The target is an RloB domain-containing protein from Advenella, possibly a single domain of it: MGKKIQQRKTLLVVGEGETECAFLTYLKRVYRQGKNTVKVTVKNAHGKGPEHVFDHAQRCCRTADYDKVAVVMDTDIPWPQELVTQAKQQGVVLIGNKPCVEGLFLELLSKPVPVLSAACKTKIKQVLKKKNFLNPEDYGNWCTKVLLEDPKFNEQPLGNLIKLYQGR

The starting binder is a nanobody (VHH): QVQLQESGGGLVEAGGSLRLSCLGSGLTISDYGMGWFRQAPGKEREFVASIKRRIGLINYADSVKGRFTISRDNAKNTVYLQMSSLKPEDTAVYYCAGFRSDGIDVWGQGTQVTVSS

Folding the sequences together gives this model.
């Protein structure tokens, strides 16, 4: 008997919109490692609301079998209990950004996080002097691995997401 | 040689039931996501149902929800499609497939299901 060849773990991550998916795509680059790498697929739901994003993840799984599946969504719209229950039963990980992904960006930079999503979106553009966050290539200038791995994110949505990218 | 072999097809009256089986040989189906597809005359092959290696990830096409049930028996290396409340529109060749994260790796040869009115 020869040695069993270990296959790469696979992760599907479905983002709610363009900004989430740009960030999720950037994380693929940050956490690319030699052996024991996770093969991460990022899909954009182009949708509104948590039910649409979750449904999109289920459709992506019709003809693909991933080891892990995660959905990344804002929390400024409440998640229906039925959706949370279905996600648990199906083993789909829900990652929520409070109130939105731009709020997470402010938290990465240790800036106060406004309560409203619109305020987060305005503030982060001002802080980083950027028009938008749609290009994964632009994240490396500010969103460093050191910031991403700050212990304040332990047991927080970002830390849990990074564990998935690392196969942990 | 990796092969999937479907069985259980045939002629059935509308409202009837059939159970399709898909036996794997040369592969261990517990290592794959498994699915059923169908192709009616003059139409493209379409998704029917899938069941993943992870427990609880089962998907159905809208047209068969509530009528069809996919299951697997890893000990017998077999995937099943229990079809009920069959309609003439369900007439097709049904194909079993095995897939991973990058898509479908293997197809079966197909089994004919014909639903008479």
């Amino acid at each position: 008997m020869g040695k069993k060849i270990q296959q790469r773990k696979t992760l599907l991550v479905v983002g709610e919109g363009e900004t989430e998916c740009a960030f999720l795509t950037y994380l693929k680059r940050v956490y690319r490692q030699g052996k024991n790498t996770v093969k991460v697929t990022v899909k954009n739901a182009h949708g509104k609301g948590p039910e649409h994003v979750f449904d999109h993840a289920q459709r992506c799984c019709r003809t693909a079998d991933y080891d892990k599946v995660a959905v990344v969504m804002d929390t400024d719209i409440p998640w229906p209990q039925e959706l949370v229950t279905q996600a648990k039963q199906q083993g789909v990980v829900l990652i929520g950004n409070k109130p939105c992904v731009e709020g997470l960006f402010l938290e990465l930079l240790s800036k106060p996080v406004p309560v409203l999503s619109a305020a987060c979106k305005t503030k982060i553009k001002q802080v980083l002097k950027k028009k938008n966050f749609l290009n994964p290539e632009d994240y490396g200038n500010w969103c460093t691995k050191v910031l991403l791995e700050d212990p304040k994110f332990n047991e927080q949505p970002l830390g849990n997401l990074i564990k998935l990218y690392q196969g942990r | 040689q990796v092969q999937l072999q479907e069985s259980g097809g045939g002629l059935v009256e509308a409202g009837g039931s059939l159970r399709l089986s898909c036996l794997g040989s040369g592969l261990t189906i517990s290592d794959y996501g498994m699915g059923w597809f169908r192709q009616a005359p003059g139409k493209e092959r379409e998704f029917v149902a899938s069941i993943k290696r992870r427990i609880g990830l089962i998907n159905y096409a809208d047209s068969v929800k509530g009528r069809f049930t996919i299951s697997r028996d890893n000990a017998k290396n077999t995937v099943y499609l229990q079809m009920s409340s069959l309609k003439p529109e369900d007439t097709a060749v049904y194909y079993c497939a095995g897939f991973r994260s990058d898509g479908i790796d293997v197809w079966g040869q197909g089994t004919q299901v014909t639903v008479s009115s």

The site centres on a target loop, T63 to D67, which carries two acidic residues, D65 and D67. Around it lie helical residues such as C61, R62 and Q90, and strand residues such as T10, K39 and V69. Both chains are numbered sequentially, with no antibody numbering scheme, and every mutation is in the binder. All structures and outcomes here are computed predictions, not measurements.

## Trial 1: position 99

Does F to M at position 99, in CDR3, compromise predicted binding relative to the starting design?

Result: No, it is a predicted improvement and becomes the running best. F99 lies against the target's T63, A64 and D65, while M99 keeps only T63 and A64. Binder G33, S50 and R53 also lose hydrogen bonds, so the contacts do not explain the gain. A flexible side chain may simply fit this loop more easily than a rigid ring.

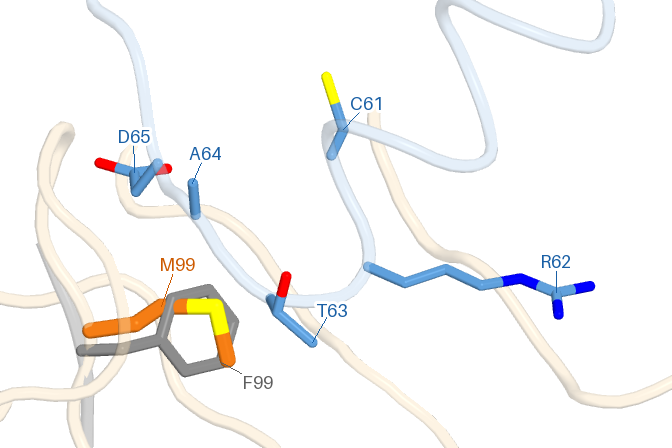
F to M at position 99 beside target residues C61 to D65, with the old side chain gray, the new one orange and the target's residues blue. Each close-up shows one of several predicted models, with close polar atoms joined by dashes; the discussion ignores those that don't recur across predictions.

## Trial 2: positions 31, 57 and 100

Would D to E at position 31, L to I at position 57 and R to E at position 100 make the binder better?

Result: Probably not; it looks unchanged, and the running best stays. In CDR3, E100 trades R100's packing on target I5 for a salt bridge with target K4. Its backbone hydrogen bond to target D65 survives the charge reversal. I57 meets target Q90 as L57 does, and position 31 only grazes the target with either residue.

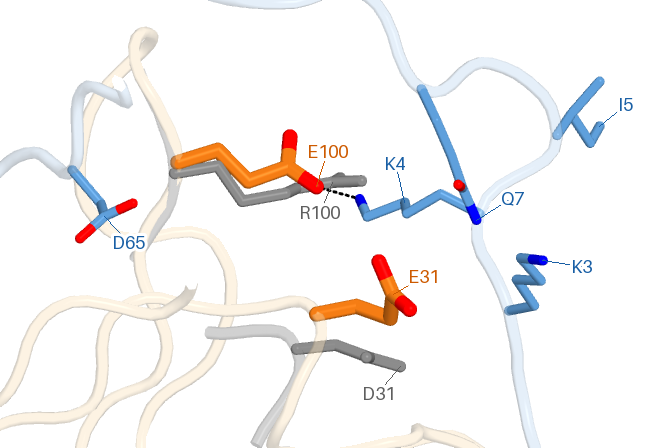
R to E at position 100 and D to E at position 31, with target K4, I5, Q7 and D65.

## Trial 3: position 101

Is complex formation predicted to be favoured or disfavoured by S to A at position 101?

Result: Neither, so the mutation is not kept. Like serine, alanine at this CDR3 position rests on the target's T10 and Y66 and makes a backbone hydrogen bond with its D65. The hydroxyl appears dispensable. Binder G33 and R53 regain hydrogen bonds to D65, without a net benefit.

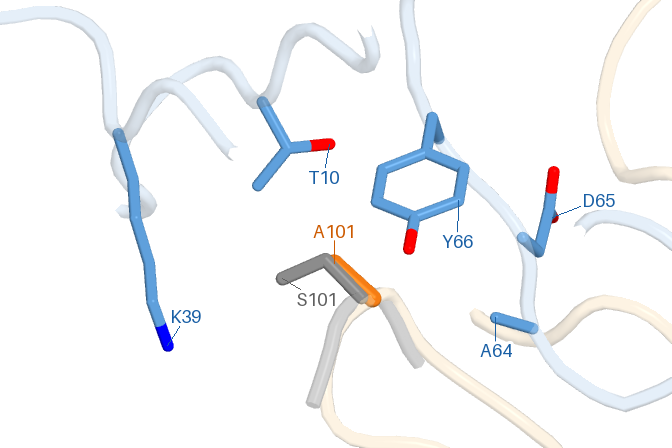
S to A at position 101, with target T10, D65 and Y66.

## Trial 4: position 99

Does M to H at position 99 give this binder better predicted affinity than the running best has?

Result: No, far poorer predicted affinity, and M99 stays. Methionine covers the target's T63 and A64, whereas histidine yields no reliable model of the complex. Since phenylalanine is tolerated here, the likelier problem is histidine's polarity against these small side chains, rather than its ring.

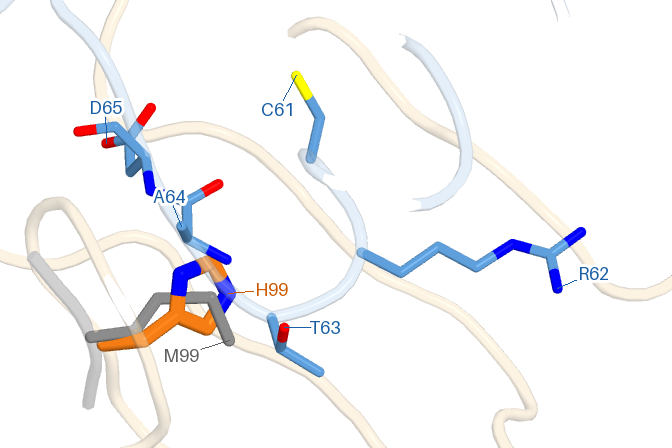
M to H at position 99, with target residues C61 to D65.

## Trial 5: positions 32, 50 and 103

Would ordering Y to S at position 32, S to G at position 50 and G to I at position 103 give me a better binder than I have now?

Result: No, a much worse one is predicted, and the set is dropped. In the running best, Y32 leans on target I5, S50 brushes target C61 and R62, and G103 sits at the edge of target T63 and A64. The variant has no dependable placement. Lost packing or added bulk could be responsible, but the three mutations cannot be separated.

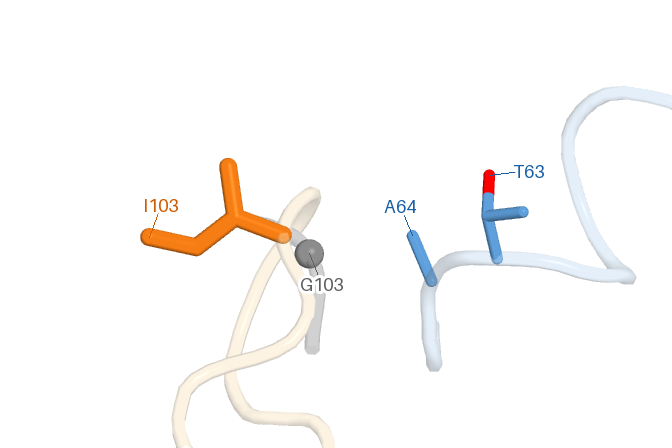
G to I at position 103, with target T63 and A64.

## Trial 6: positions 53, 54 and 103

Do R to L at position 53, R to I at position 54 and G to S at position 103 reduce the binder's predicted affinity?

Result: Yes, they reduce it sharply in the prediction and are discarded. R53, in CDR2, forms salt bridges with the target's D65 and D67, which leucine cannot do. Replacing R54 removes a positive charge near target K68, which might be expected to help. With no trustworthy pose, the lost salt bridges are one suspect and the added side chain at 103 is another.

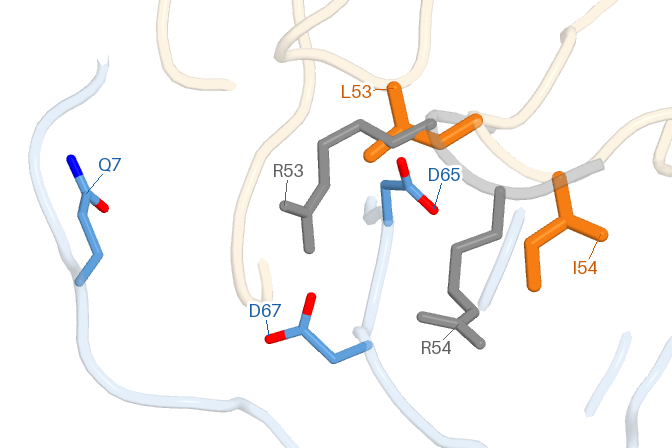
R to L at position 53 and R to I at position 54, with target Q7, D65 and D67.

## Trial 7: position 27

Does L to Q at position 27 compromise predicted binding relative to the running best?

Result: No, it matches the running best, which stays. L27, in CDR1, only skims the target's G2, and Q27 makes no lasting contact. This position seems too peripheral for its polarity to matter.

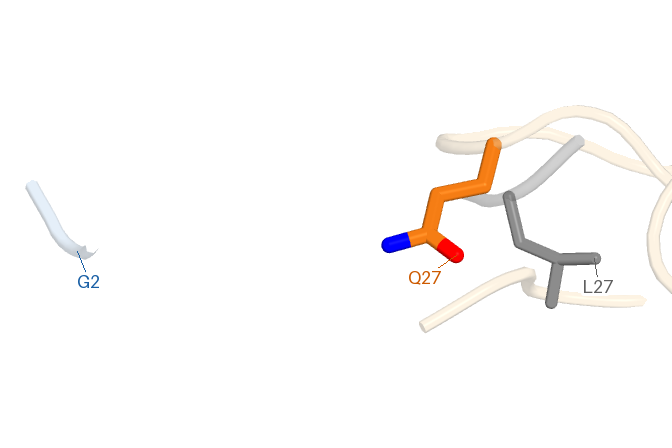
L to Q at position 27, with target G2.

## Trial 8: positions 52, 99 and 102

Would K to R at position 52, M to F at position 99 and D to F at position 102 make the binder better?

Result: Probably not; it looks far worse, and none is kept. Beforehand, K52 lies against target C61 and D65, M99 covers target T63 and A64, and D102 is just within reach of target K39. Afterwards no convincing complex is modelled. The starting design docks with F99, so the bulkier residues at 52 and 102 are plausible contributors, though neither is isolated.

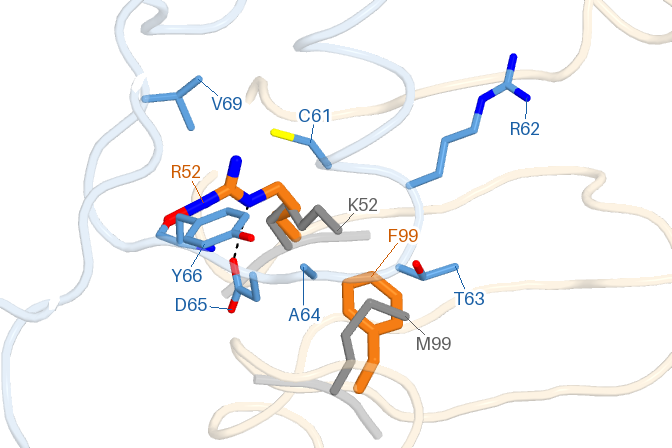
K to R at position 52 and M to F at position 99, with target residues C61 to Y66 and V69.

## Trial 9: position 33

Is complex formation predicted to be favoured or disfavoured by G to A at position 33?

Result: Strongly disfavoured, so glycine stays. G33, in CDR1, makes only slight contact with the target's D65, yet one added methyl group leaves the binder without a reliable pose. There may be no room for a side chain, or the loop may need a backbone shape that glycine permits.

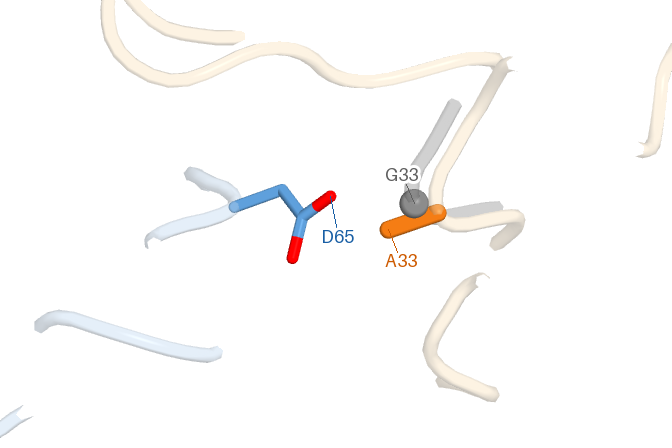
G to A at position 33, with target D65.

## Trial 10: positions 52, 55 and 101

Do K to G at position 52, I to L at position 55 and S to A at position 101 give better predicted affinity than the running best has?

Result: Yes, better predicted affinity, and all three enter the running best. G52 gives up lysine's packing on target C61 and D65, while its neighbour R53 regains a backbone hydrogen bond to D65. Position 55 has no stable contact before or after, and A101 keeps serine's contacts. Alanine alone was neutral in trial 3, which hints at the CDR2 mutations. Lysine may have been an awkward fit, but no single mutation can take the credit.

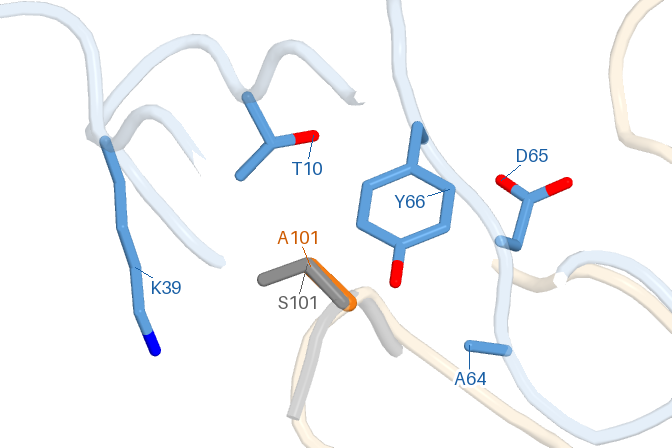
S to A at position 101, with target T10, D65 and Y66.

## Trial 11: position 56

Would ordering G to I at position 56 give me a better binder than I have now?

Result: No, an equivalent binder is predicted, so G56 remains. Glycine at this CDR2 position lightly touches the target's Q89 and Q90. Isoleucine packs against Q90, but binder L57 loses its contact with target C61, and the two changes may cancel.

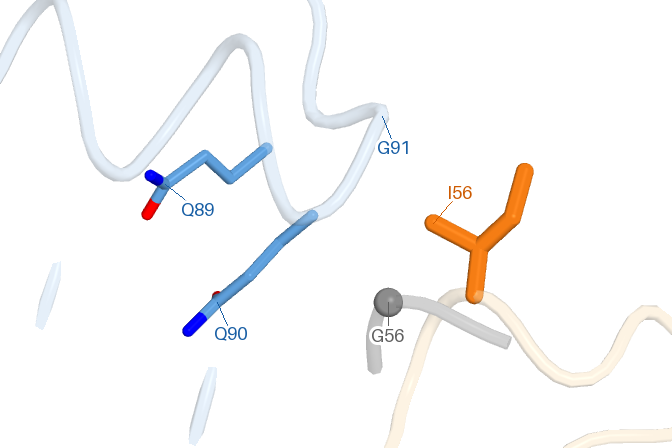
G to I at position 56, with target Q89, Q90 and G91.

## Trial 12: position 103

Does G to N at position 103 reduce the binder's predicted affinity?

Result: Yes, the predicted loss is large, and glycine stays. Both residues make only marginal contact with the target's T63 and A64. Binder D31 and D105 lose contacts with target I5 and K3, but these peripheral changes hardly explain so large a drop. All three variants replacing G103 fare badly, and this one isolates the position, suggesting that CDR3 needs glycine's flexibility or small size here.

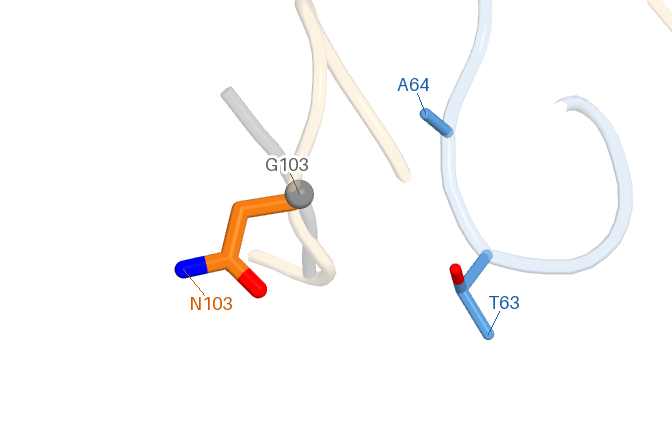
G to N at position 103, with target T63 and A64.

## Trial 13: position 102

Does D to E at position 102 compromise predicted binding relative to the running best?

Result: No, it matches the running best and is not adopted. The longer glutamate turns a glancing CDR3 contact with target K39 into a salt bridge, while the binder's contacts with target I5 and K3 disappear. Salt bridges exposed to water often add little, which may apply here.

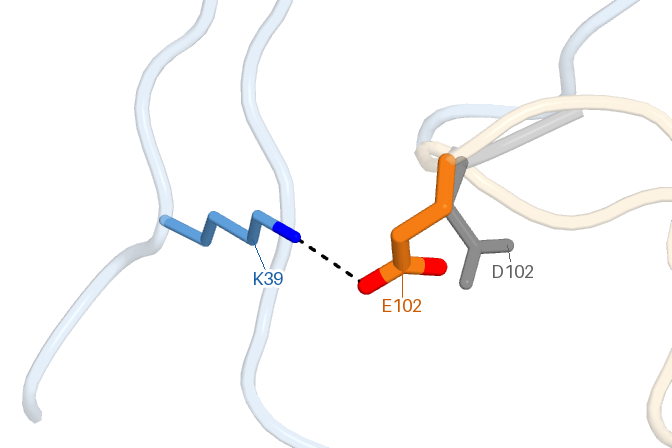
D to E at position 102, with target K39.

## Trial 14: position 53

Would R to P at position 53 make the binder better?

Result: Probably not; it looks much worse, and R53 stays. Arginine pairs with the target's D65 and D67, and its backbone also hydrogen-bonds to D65. Proline lacks both the charge and the backbone NH, and no credible complex emerges. Together with trial 6, this suggests that R53 is an anchor, although proline may also distort CDR2.

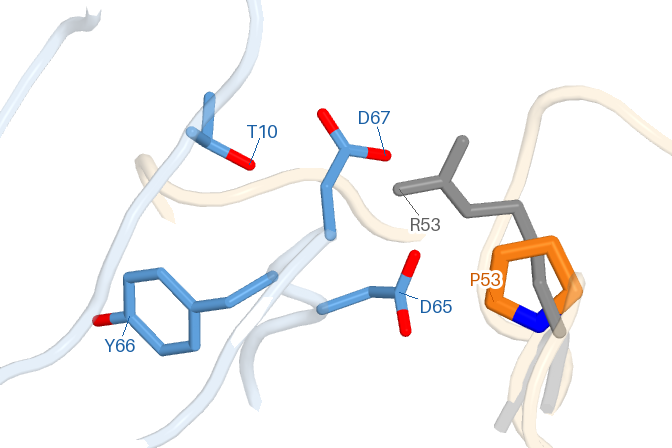
R to P at position 53, with target D65, Y66 and D67.

## Trial 15: position 26

Is complex formation predicted to be favoured or disfavoured by G to R at position 26?

Result: Neither, and the running best stands. G26, in CDR1, skirts the target's first three residues, and R26 finds no steady partner. Binder contacts with target I5 and K3 vanish again without a penalty, so the target's N-terminus appears to contribute little.

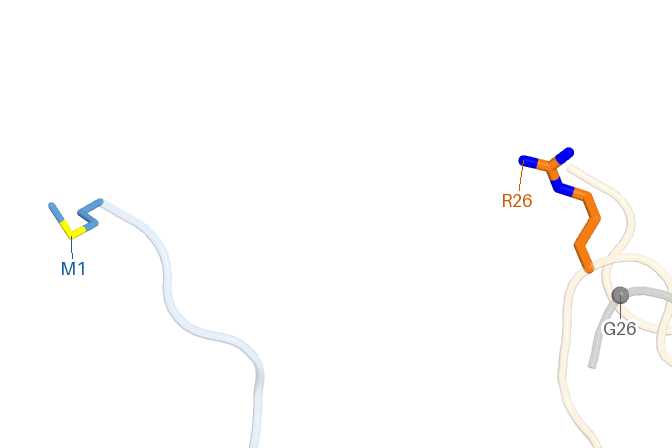
G to R at position 26, with target M1.

## Trial 16: position 52

Does G to Q at position 52 give better predicted affinity than the running best has?

Result: Yes, better predicted affinity, making this the running best. Where glycine only grazes target D65, glutamine packs against target C61 and D65 and hydrogen-bonds to the backbone of target C61, A64 and Y66. Its neutral amide can both donate and accept hydrogen bonds, which probably suits this loop better than lysine or an empty space.

The rest of CDR2 also engages more closely. S50 bonds to the backbone of target R62, L55 meets target G91, and G56 makes a backbone hydrogen bond with target Q90. The contacts with target I5 and K3 are lost.

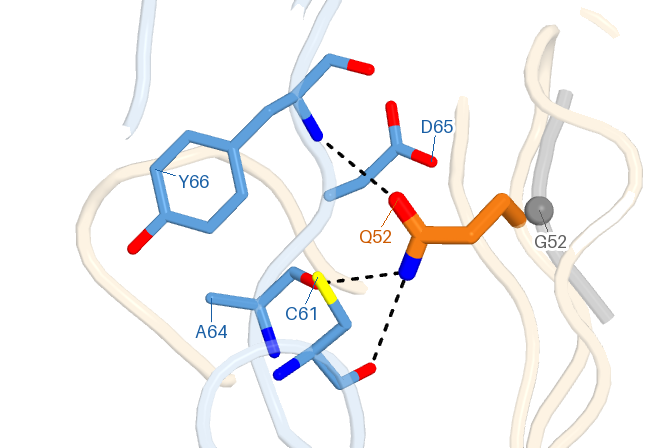
G to Q at position 52, with target C61, A64, D65 and Y66.

## Trial 17: positions 28, 102 and 105

Would ordering T to S at position 28, D to E at position 102 and D to S at position 105 give me a better binder than I have now?

Result: No, an equivalent one is predicted, so none is carried forward. Positions 28 and 105 make no sustained target contact with either residue. D102 now forms a salt bridge with target K39, and E102 merely preserves it. Binder M99 loses a contact with target R62 at no evident cost.

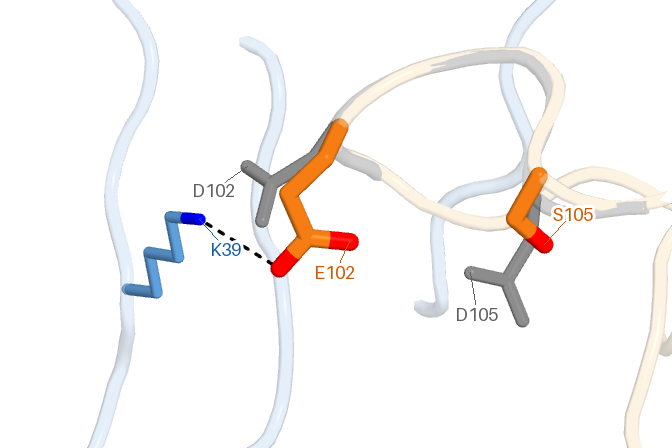
D to E at position 102 and D to S at position 105, with target K39.

## Trial 18: position 102

Does D to E at position 102, on its own, reduce the predicted affinity of the running best?

Result: No, it leaves predicted affinity as it is, and D102 stays. Either acid reaches target K39, and a new contact between binder I104 and target T63 brings no clear gain. The length of this side chain seems unimportant.

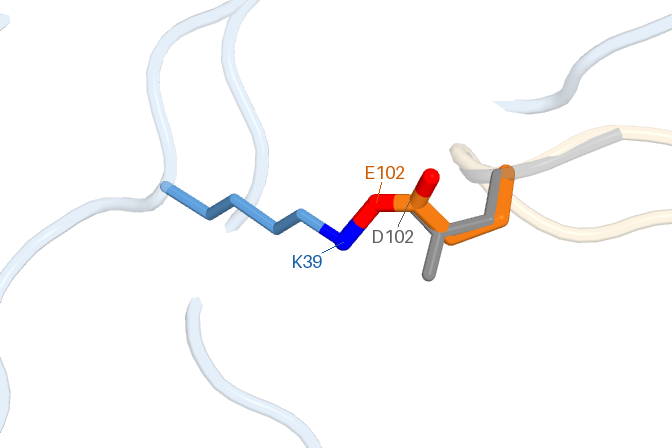
D to E at position 102, with target K39.

## What this target wants

The best design overall comes from trial 16. It carries Q52, L55, M99 and A101, and is predicted to bind far better than the starting design.

Its sequence is: QVQLQESGGGLVEAGGSLRLSCLGSGLTISDYGMGWFRQAPGKEREFVASIQRRLGLINYADSVKGRFTISRDNAKNTVYLQMSSLKPEDTAVYYCAGMRADGIDVWGQGTQVTVSS

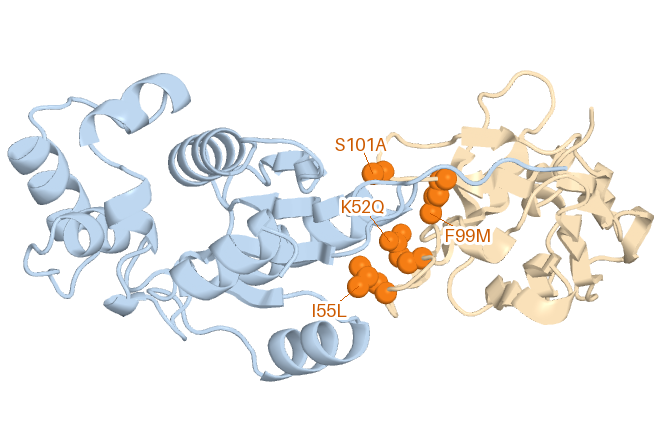
The whole final complex, with the target pale blue, the binder pale orange and the side chains that differ from the start as orange spheres.

The predictions favour a binder that grips the target's C61 to D67 stretch with both CDR2 and CDR3. In CDR2, they favour glutamine at 52 to hydrogen-bond with the target backbone and arginine at 53 to pair with target D65 and D67. In CDR3, they favour a flexible, nonpolar methionine at 99 over target R62, T63 and A64. Positions 100 and 101 bond to target D65 through their backbones, with either serine or alanine fitting at 101. Either acid serves at 102, opposite target K39.

Around this core, binder L55 and L57 pack near target Q90 and G91, while framework F37 and F47 rest on target T63 and R62, respectively. The two framework residues are never varied, so their importance is inferred from contacts alone.

The predictions argue against replacing binder G33 or G103, putting histidine at 99, or giving up R53. They show little reward for extra contacts at the rim or for mutations facing the target's N-terminus.